# Mutants of an antibody Fv modelled against a Veillonella DUF739 family protein

Target, a DUF739 family protein from Veillonella sp. (possibly one domain of it): MRIKFAISWTYLFGGGDLLYNLIQKKGLKLSFIANKLGITRYSLYNKLEGKTEFKASEIKVLIELLSLKAKDVIKIFFT

Starting Fv: VH: QVQLQESGPGLVAPSQSLSITCTVSGFSITYVDMNWVRQPPGKGLEWLGMIEDDDDTYYNSALKSRLSISKDNSKSQVFLKMNSLHTDDTARYYCARQFILSLRYWGQGTTLTVSS VL: DIVLTQSPASLSASVGETVTITCRASGNIDDYLAWYQQKQGKSPQLLVYSASRLADGVPSRFSGSGSGTQYSLKINSLQPEDFGSYYCQHGYNYPWTFGGGTKLEIK

Co-folded model of the target and the binder:
């Protein structure tokens, strides 16, 4: 419950912008990210905007693809 | 550092085709979605279409049969082609780099006049 | 296609006044709304995205609000450089569309 609330709250206040910018900086296509998550392009935009939450399995994939450290995960998903 | 610059023919006769090139610098179009927007003189903005980082395209519903958007990642260029021009196509044409679901960086635009 | 209706089409205001421009969508757009400023002879510039988030470098006197089908752009303490045209745009689905624009003139 707390983790879901924190993830939703972080996205409302800018976590999605940070993740979007990091994907661009890492040189990954959004089409590639959406494919790896098994979701549509617009579903990915909804998650980046904070309208829908990332599942724990999706966060795990993003950690691997973006080489996120614990600090990054907290900053992106839990602040 | 991010720059977009449109170049096109300036003046074209009715029934001919338009080809406009957007040349970018300071970023790679390989990893971003690119959009085209036009503005007739004294009128508002009209979204024309976009190309995604994987080359999928979406177009303005009213113009779809006449539009084609493509790109060449190695040349840092995005292309707009429009067929069967008529005088109502007279406008300033912009390319723009997408940021999430908005348009963050715009070129200065290039004017097309469709006149006999 | 979602139609965006802006109002007013034009307005005049004095420096220091507060103005509000509205954008009504023909269907729910879930806060996928952007606002742009266009000064005469210039390219549009992003002011607000996701309904209420200011783009980098935009003065805090600009603010966006709204939800569902009803959205507003507010400009507090109007400055001379704020005159020009303002457009809303939705990104809820394809095709994207712009509102018809609002021309803001400074008295």
């Amino acid at each position: 419950m707390r983790i879901k609330f924190a993830i939703s709250w972080t996205y409302l206040f800018g976590g999605g912008d940070l993740l979007y910018n990091l994907i661009q900086k890492k040189g990954l296509k959004l089409s590639f990210i959406a494919n790896k998550l098994g979701i549509t392009r617009y579903s990915l935009y909804n998650k980046l905007e904070g309208k829908t939450e990332f599942k724990a399995s999706e966060i795990k994939v993003l950690i691997e693809l973006l080489s996120l450290k614990a600090k990054d995960v907290i900053k992106i998903f839990f602040t | 550092q991010v720059q977009l610059q449109e170049s096109g023919p300036g003046l074209v006769a009715p029934s001919q085709s338009l080809s406009i090139t957007c040349t970018v610098s300071g970023f790679s179009i390989t990893y971003v979605d690119m959009n085209w927007v036009r503005q007739p003189p004294g009128k508002g903005l009209e979204w024309l279409g976009m190309i995604e980082d994987d080359d999928d395209t979406y177009y303005n519903s009213a113009l779809k049969s006449r539009l084609s958007i493509s790109k060449d990642n190695s040349k840092s260029q995005v292309f707009l082609k429009m067929n069967s021009l008529h005088t109502d196509d007279t406008a300033r044409y912009y390319c723009a780099r997408q940021f999430i679901l908005s348009l963050r960086y715009w070129g200065q635009g290039t004017t097309l006049t469709v006149s006999s | 296609d979602i139609v965006l209706t802006q109002s007013p089409a034009s307005l005049s205001a004095s420096v220091g006044e507060t103005v509000t421009i509205t954008c009504r969508a023909s269907g729910n757009i879930d806060d996928y709304l952007a606002w742009y400023q266009q000064k005469q002879g210039k390219s549009p510039q992003l002011l607000v995205y996701s309904a209420s988030r200011l783009a980098d470098g935009v003065p805090s006197r600009f603010s966006g609000s709204g939800s569902g089908t009803q959205y507003s752009l507010k400009i507090n303490s109007l400055q001379p450089e704020d005159f020009g045209s303002y457009y809303c745009q939705h990104g809820y689905n394809y095709p994207w569309t712009f509102g018809g624009g609002t021309k803001l003139e400074i008295k």

The site comprises helical residues D17, Y20, Q24, L30, S31, R41, Y42, Y45, N46, L48 and E49, and loop residues G27, L28, K29 and K51. Target residues carry no prefix, while H: and L: mark the antibody's heavy and light chains, each numbered sequentially.

All structures and effects described here come from comparing computed models, and none is measured. Each mutant is built on and compared with the template, the best design up to that point.

## 1. Positions H:31 and L:53

H:Y31->F / L:R53->Y weakens the modelled interaction. In the template, H:Y31 of CDR-H1 lies against the G27–K29 loop, and L:R53 of CDR-L2 forms a salt bridge with D17 and a hydrogen bond to the Y11 backbone. The mutations remove a hydroxyl and a positive charge. The mutant has no reliable pose, so its contacts cannot show which matters.

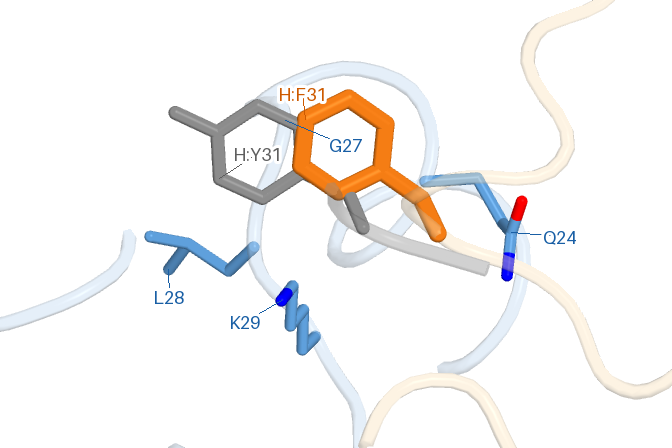
H:Y31->F beside target Q24, G27, L28 and K29, with the old side chain gray, the new one orange and target residues blue. Dashes in these pictures mark polar contacts in a single prediction; the discussion ignores those that don't recur across predictions.

## 2. Positions H:53 and H:97

H:D53->I / H:R97->S gives a poorer predicted binder. H:D53 of CDR-H2 pairs with R41 and hydrogen-bonds to the S31 side chain and the L30 and S31 backbone, whereas H:R97 only grazes Q24. The mutant's placement is uncertain, but isoleucine cannot make those polar bonds, a plausible cause.

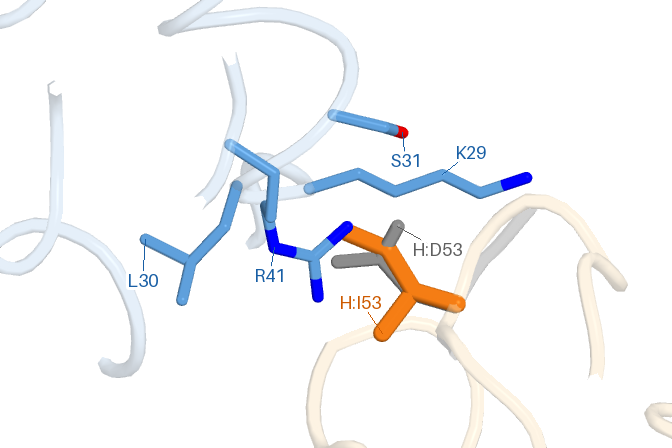
H:D53->I laid onto the template pose, with target K29, L30, S31 and R41.

## 3. Positions H:99 and L:96

With H:F99->M / L:W96->V, predicted affinity falls. H:F99 of CDR-H3 rests on Y20, and L:W96 of CDR-L3 hydrogen-bonds to Y42. Both rings are removed, and valine has no side-chain donor. The model cannot place this mutant confidently, and the two effects remain unseparated.

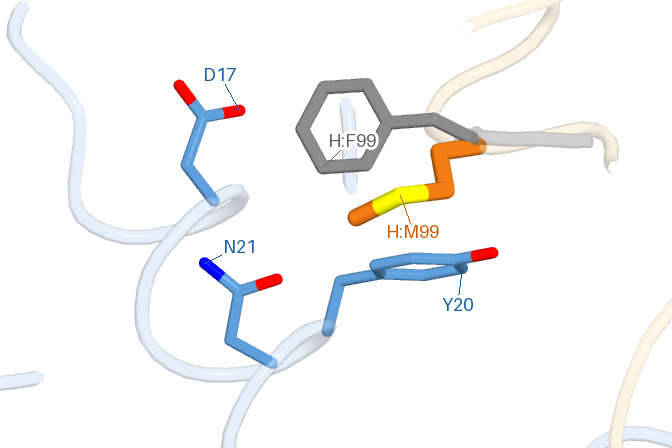
H:F99->M laid onto the template pose, with target D17, Y20 and N21.

## 4. Positions H:33 and L:92

H:D33->S / L:Y92->S leaves predicted affinity about level, and the template is retained. H:D33 of CDR-H1 pairs with R41 and hydrogen-bonds to Y45, while serine only brushes Y45. H:D54 gains a salt bridge to R41, which may compensate. Either residue at L:92 scarcely reaches Y42.

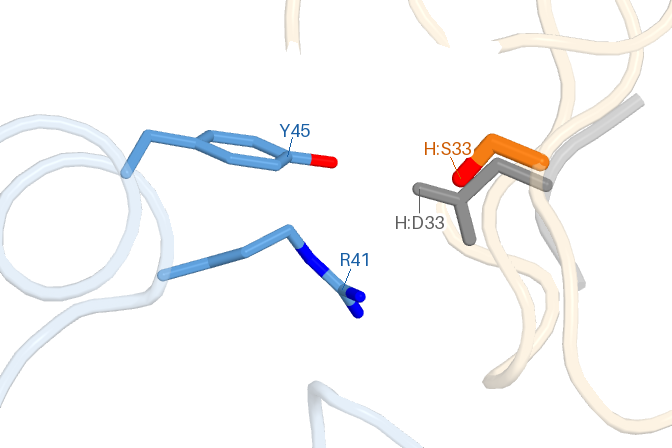
H:D33->S with target R41 and Y45.

## 5. Positions H:33 and H:97

H:D33->E / H:R97->I is disfavored by the calculation and yields no dependable pose. Glutamate keeps the charge but reaches one carbon further, perhaps too far for the contacts with R41 and Y45. H:R97 has only a marginal contact with Q24, though replacing it could affect the shape of CDR-H3.

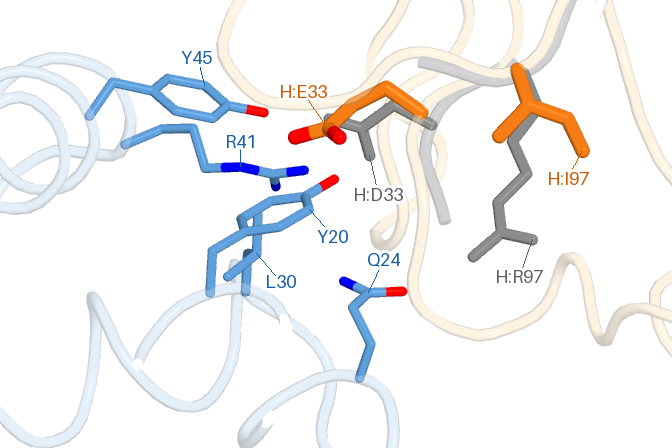
H:D33->E / H:R97->I laid onto the template pose, with target Y20, Q24, L30, R41 and Y45.

## 6. Positions H:100 and L:31

H:I100->L / L:D31->L strengthens the modelled interaction and becomes the template. In CDR-H3, H:I100 contacts D17, Y20 and E49, with a backbone hydrogen bond to Y20. Leucine gives up that bond and D17 but reaches L48. In CDR-L1, L:31 trades its salt bridge with K51 for simple packing. Leucine, which branches further from the backbone than isoleucine, may fit better between Y20 and L48, although neither mutation is tested alone.

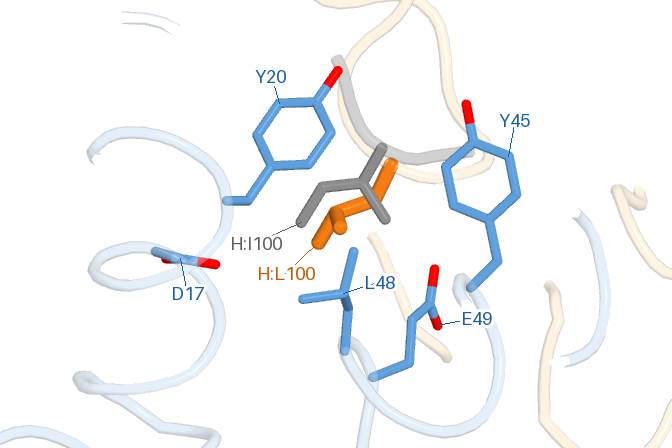
H:I100->L with target D17, Y20, Y45, L48 and E49.

## 7. Positions H:99 and H:101

H:F99->Q / H:L101->F brings a predicted gain, and both mutations are carried forward. Glutamine keeps the contact with Y20. H:L101 lies against Y42 and Y45 with a backbone hydrogen bond to E49; phenylalanine lacks that bond but packs against Y42, Y45, N46 and E49. H:L100 now also meets Y45 and H:D54 pairs with R41, while H:Q98 loses its hydrogen bonds to Y20 and Y45. Broader packing on this tyrosine-rich helix may outweigh the lost bonds.

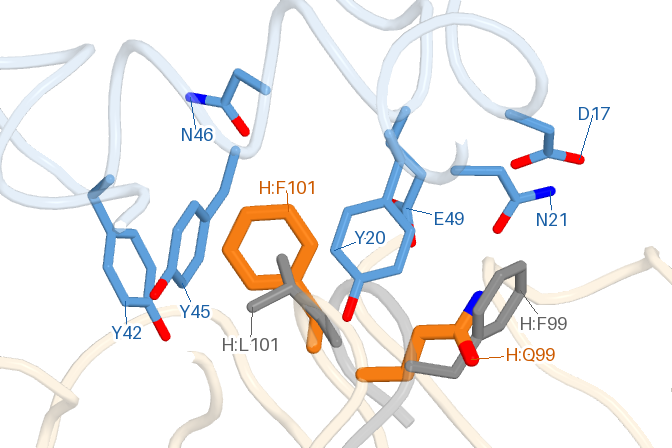
H:L101->F / H:F99->Q with target D17, Y20, N21, Y42, Y45, N46 and E49.

## 8. Positions H:53 and H:54

For H:D53->N / H:D54->V, predicted affinity falls sharply. Both aspartates contact S31 and form salt bridges with R41 in the template. Asparagine preserves the size and some hydrogen bonding of H:D53, yet no convincing complex emerges, suggesting that negative charge in this part of CDR-H2 matters.

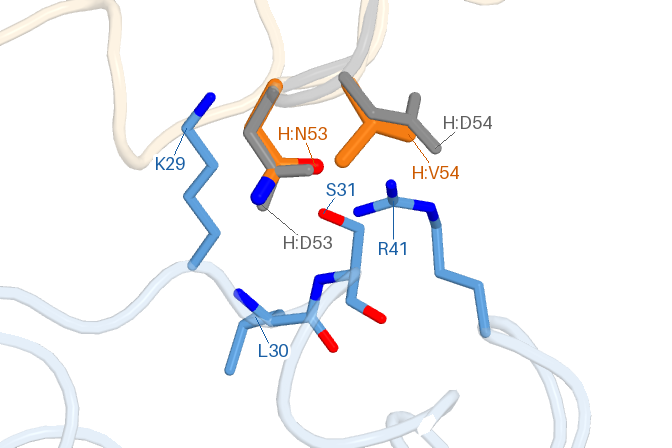
H:D53->N / H:D54->V laid onto the template pose, with target K29, L30, S31 and R41.

## 9. Positions H:31 and L:93

H:Y31->G / L:N93->L results in a predicted loss. Glycine makes a backbone hydrogen bond to Q24 but gives up the tyrosine's packing against G27, L28 and K29. L:93 goes from grazing Y42 to having no persistent contact. Uncovering the target loop probably costs more than a new bond from L:Y49 to D17 returns.

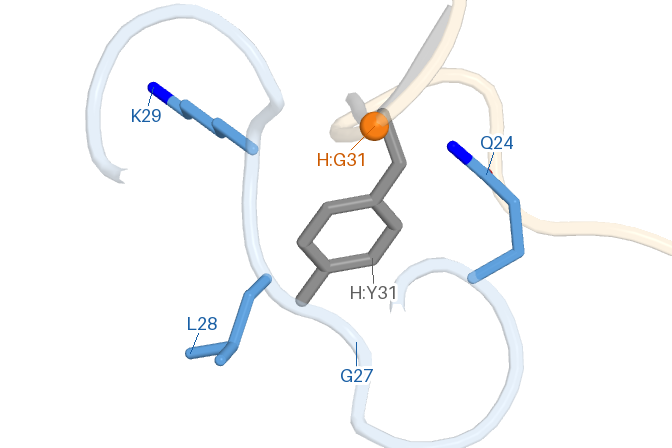
H:Y31->G with target Q24, G27, L28 and K29.

## 10. Positions L:92 and L:94

The calculation sees little difference with L:Y92->W / L:Y94->M, so the template stays. L:W92 gains a backbone hydrogen bond to Y42, and L:Y32 now packs against that residue. Meanwhile, L:M94 loses the tyrosine's contact with Y42, and the bonds from L:G91 and L:W96 disappear. Y42 seems to accept alternative light-chain partners about equally.

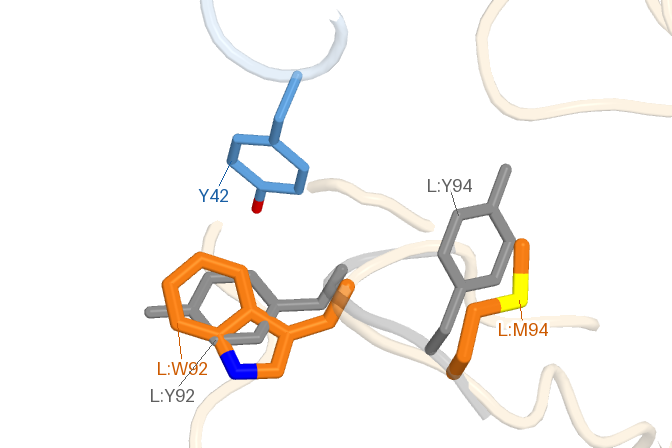
L:Y92->W / L:Y94->M with target Y42.

## 11. Positions H:33 and H:101

H:D33->E / H:F101->Y makes the modelled interaction much weaker, with no trustworthy pose. The acid facing R41 and Y45 is again lengthened, and a hydroxyl is added to the ring nestled among Y42, Y45, N46 and E49. Either could crowd the interface, and glutamate has already appeared in a disfavored mutant.

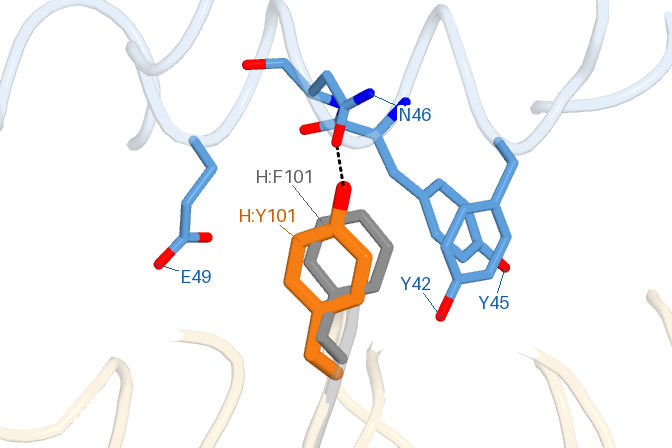
H:F101->Y with target Y42, Y45, N46 and E49.

## 12. Positions H:52 and L:31

H:E52->F / L:L31->S is a far better predicted binder and becomes the template. H:F52 of CDR-H2 keeps the glutamate's packing against R41 without its salt bridge, and H:D33 also loses its bridge to R41. L:L31 hardly reaches K51 in the template, whereas serine makes a backbone hydrogen bond to it. Y42 exchanges L:G91 and L:Y94 for L:Y32 and L:Y92 as partners.

An aromatic face can pair well with arginine, and H:D53 and H:D54 still supply countercharge. That may explain part of the gain, but the two mutations share the credit.

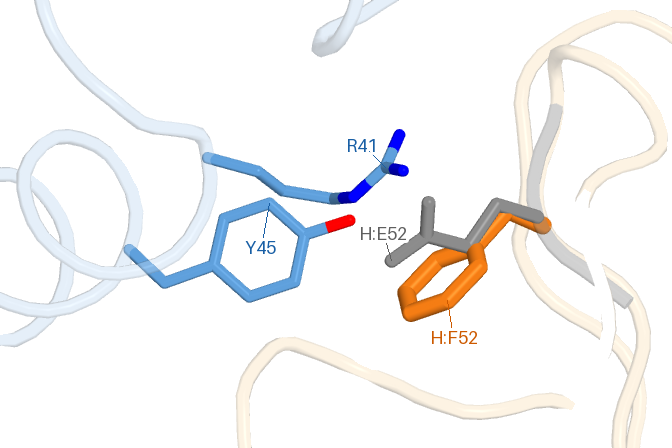
H:E52->F with target R41 and Y45.

## 13. Positions H:31 and H:52

H:Y31->L / H:F52->W lowers predicted affinity. Leucine keeps the backbone bond to Q24 and the packing on G27–K29, and tryptophan still lies against R41. Y42 returns to L:G91 and L:Y94, losing L:Y32 and L:Y92. The direct contacts do not explain the decline, though the altered side-chain sizes may shift the pose.

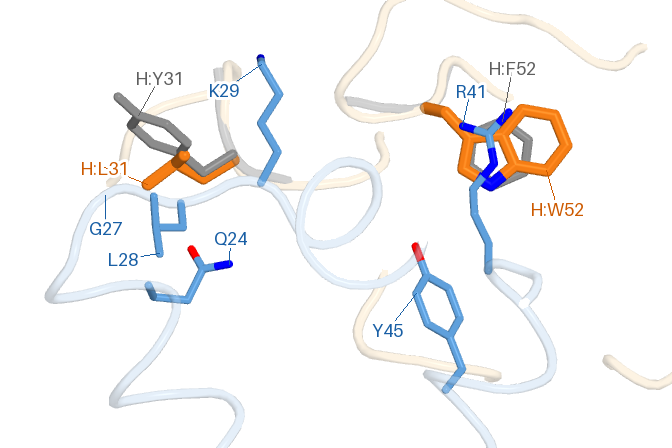
H:Y31->L / H:F52->W with target Q24, G27, L28, K29, R41 and Y45.

## 14. Positions H:33 and L:50

A large predicted loss follows H:D33->Q / L:S50->Y. In the template, H:D33 hydrogen-bonds to Y45, and L:S50 of CDR-L2 just reaches E49 and K51. Both replacements are bigger, so crowding is plausible, but the pose is too uncertain to confirm it.

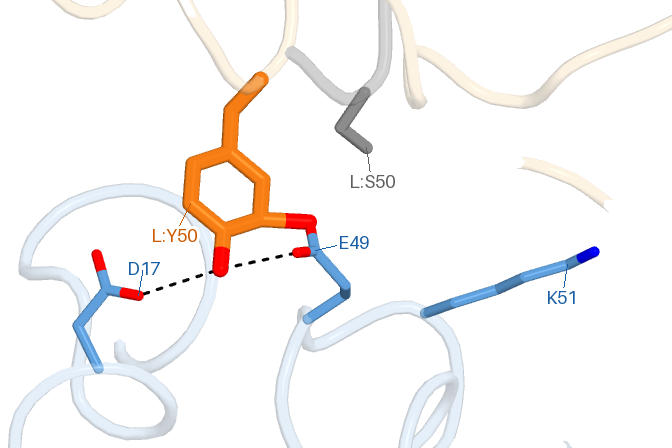
L:S50->Y with target D17, E49 and K51.

## 15. Positions H:31 and H:53

H:Y31->Q / H:D53->L is strongly disfavored by the calculation, which settles on no clear binding mode. The mutations remove the ring covering G27–K29 and the carboxylate engaging L30, S31 and R41. Leucine resembles aspartate in shape but cannot accept hydrogen bonds through its side chain, which likely contributes.

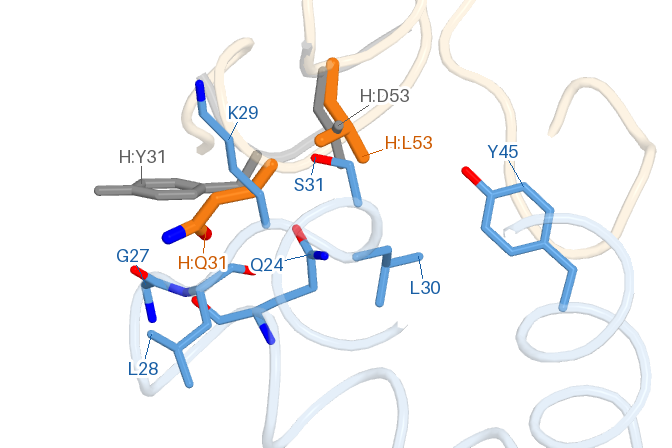
H:D53->L / H:Y31->Q laid onto the template pose, with target Q24, G27, L28, K29, L30, S31 and Y45.

## 16. Positions H:31 and H:101

Predicted affinity drops steeply with H:Y31->K / H:F101->K. H:K31 retains Q24 and G27 but loses L28 and K29. H:K101 still contacts Y42, Y45 and E49 and adds hydrogen bonds to N46 and, through its backbone, E49, while L:Y32 lets go of Y42. The new bonds apparently cannot replace aromatic packing, and positive charge near K29 may also be unfavorable.

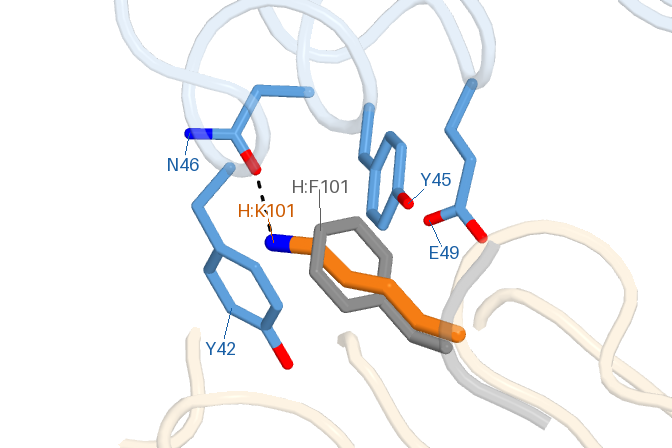
H:F101->K with target Y42, Y45, N46 and E49.

## 17. Positions H:53 and L:53

H:D53->F / L:R53->Y produces a much poorer predicted binder whose position is unresolved. Phenylalanine puts a bulky nonpolar ring where the carboxylate binds L30, S31 and R41. Tyrosine removes the arginine that, in this template, hydrogen-bonds to the E49 backbone. Both changes could contribute.

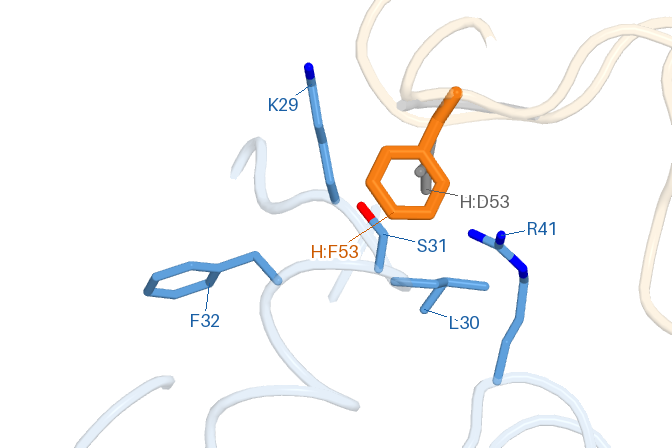
H:D53->F laid onto the template pose, with target K29, L30, S31, F32 and R41.

## 18. Positions L:50 and L:53

The modelled interaction gets weaker with L:S50->L / L:R53->Y. Leucine packs against E49, which serine only skims, and tyrosine contacts Y11 in place of the arginine's bond to the E49 backbone. L:D30 gains a salt bridge with K51, and the hydrogen bond to Y42 passes from L:Y32 to L:G91. The surroundings of E49 may suit the original polar residues better.

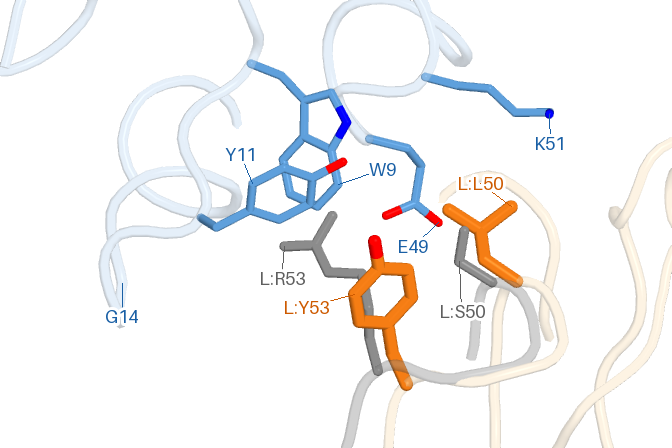
L:S50->L / L:R53->Y with target W9, Y11, G14, E49 and K51.

## Final design and target preferences

The best design is mutant 12: VH: QVQLQESGPGLVAPSQSLSITCTVSGFSITYVDMNWVRQPPGKGLEWLGMIFDDDDTYYNSALKSRLSISKDNSKSQVFLKMNSLHTDDTARYYCARQQLFSLRYWGQGTTLTVSS VL: DIVLTQSPASLSASVGETVTITCRASGNIDSYLAWYQQKQGKSPQLLVYSASRLADGVPSRFSGSGSGTQYSLKINSLQPEDFGSYYCQHGYNYPWTFGGGTKLEIK

It differs from the start by H:E52->F / H:F99->Q / H:I100->L / H:L101->F / L:D31->S. It is a far better predicted binder, with a confidently modelled interface.

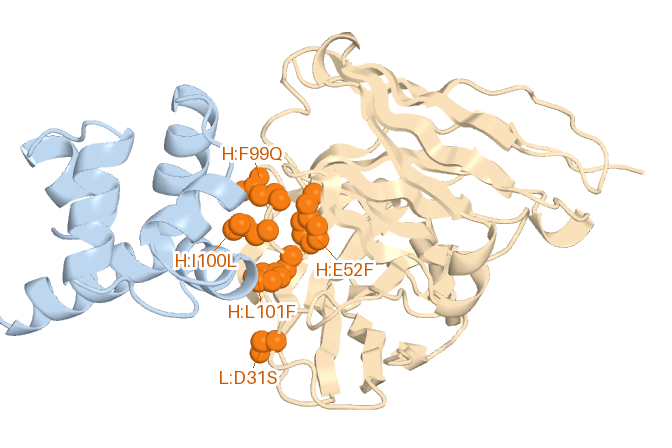
The whole final complex, with the target pale blue, the binder pale orange and side chains that differ from the start as orange spheres.

Because the mutations come in pairs, preferences at single positions are inferences. The predictions favor hydrophobic packing at the center: leucine at H:100 among Y20, Y45, L48 and E49, and phenylalanine at H:101 against Y42, Y45, N46 and E49. Glutamine suffices at H:99 beside Y20.

Around R41, they favor phenylalanine at H:52 with aspartates at H:53 and H:54, the H:53 carboxylate also binding L30 and S31. H:33 is best kept short, as aspartate or serine, and tyrosine at H:31 covers the G27–K29 loop. On the light chain, they favor serine at L:31 by K51, serine at L:50 and arginine at L:53 by E49, and retaining L:Y32 against Y42, N46 and K51. CDR-L3 has some freedom at L:92 and L:94.

The calculation disfavors every mutant that replaces H:Y31, H:D53 or L:R53, lengthens H:33, enlarges L:50, or puts tyrosine or lysine at H:101. Extra polar bonds alone are a poor guide, since each predicted gain gives up a salt bridge or hydrogen bond.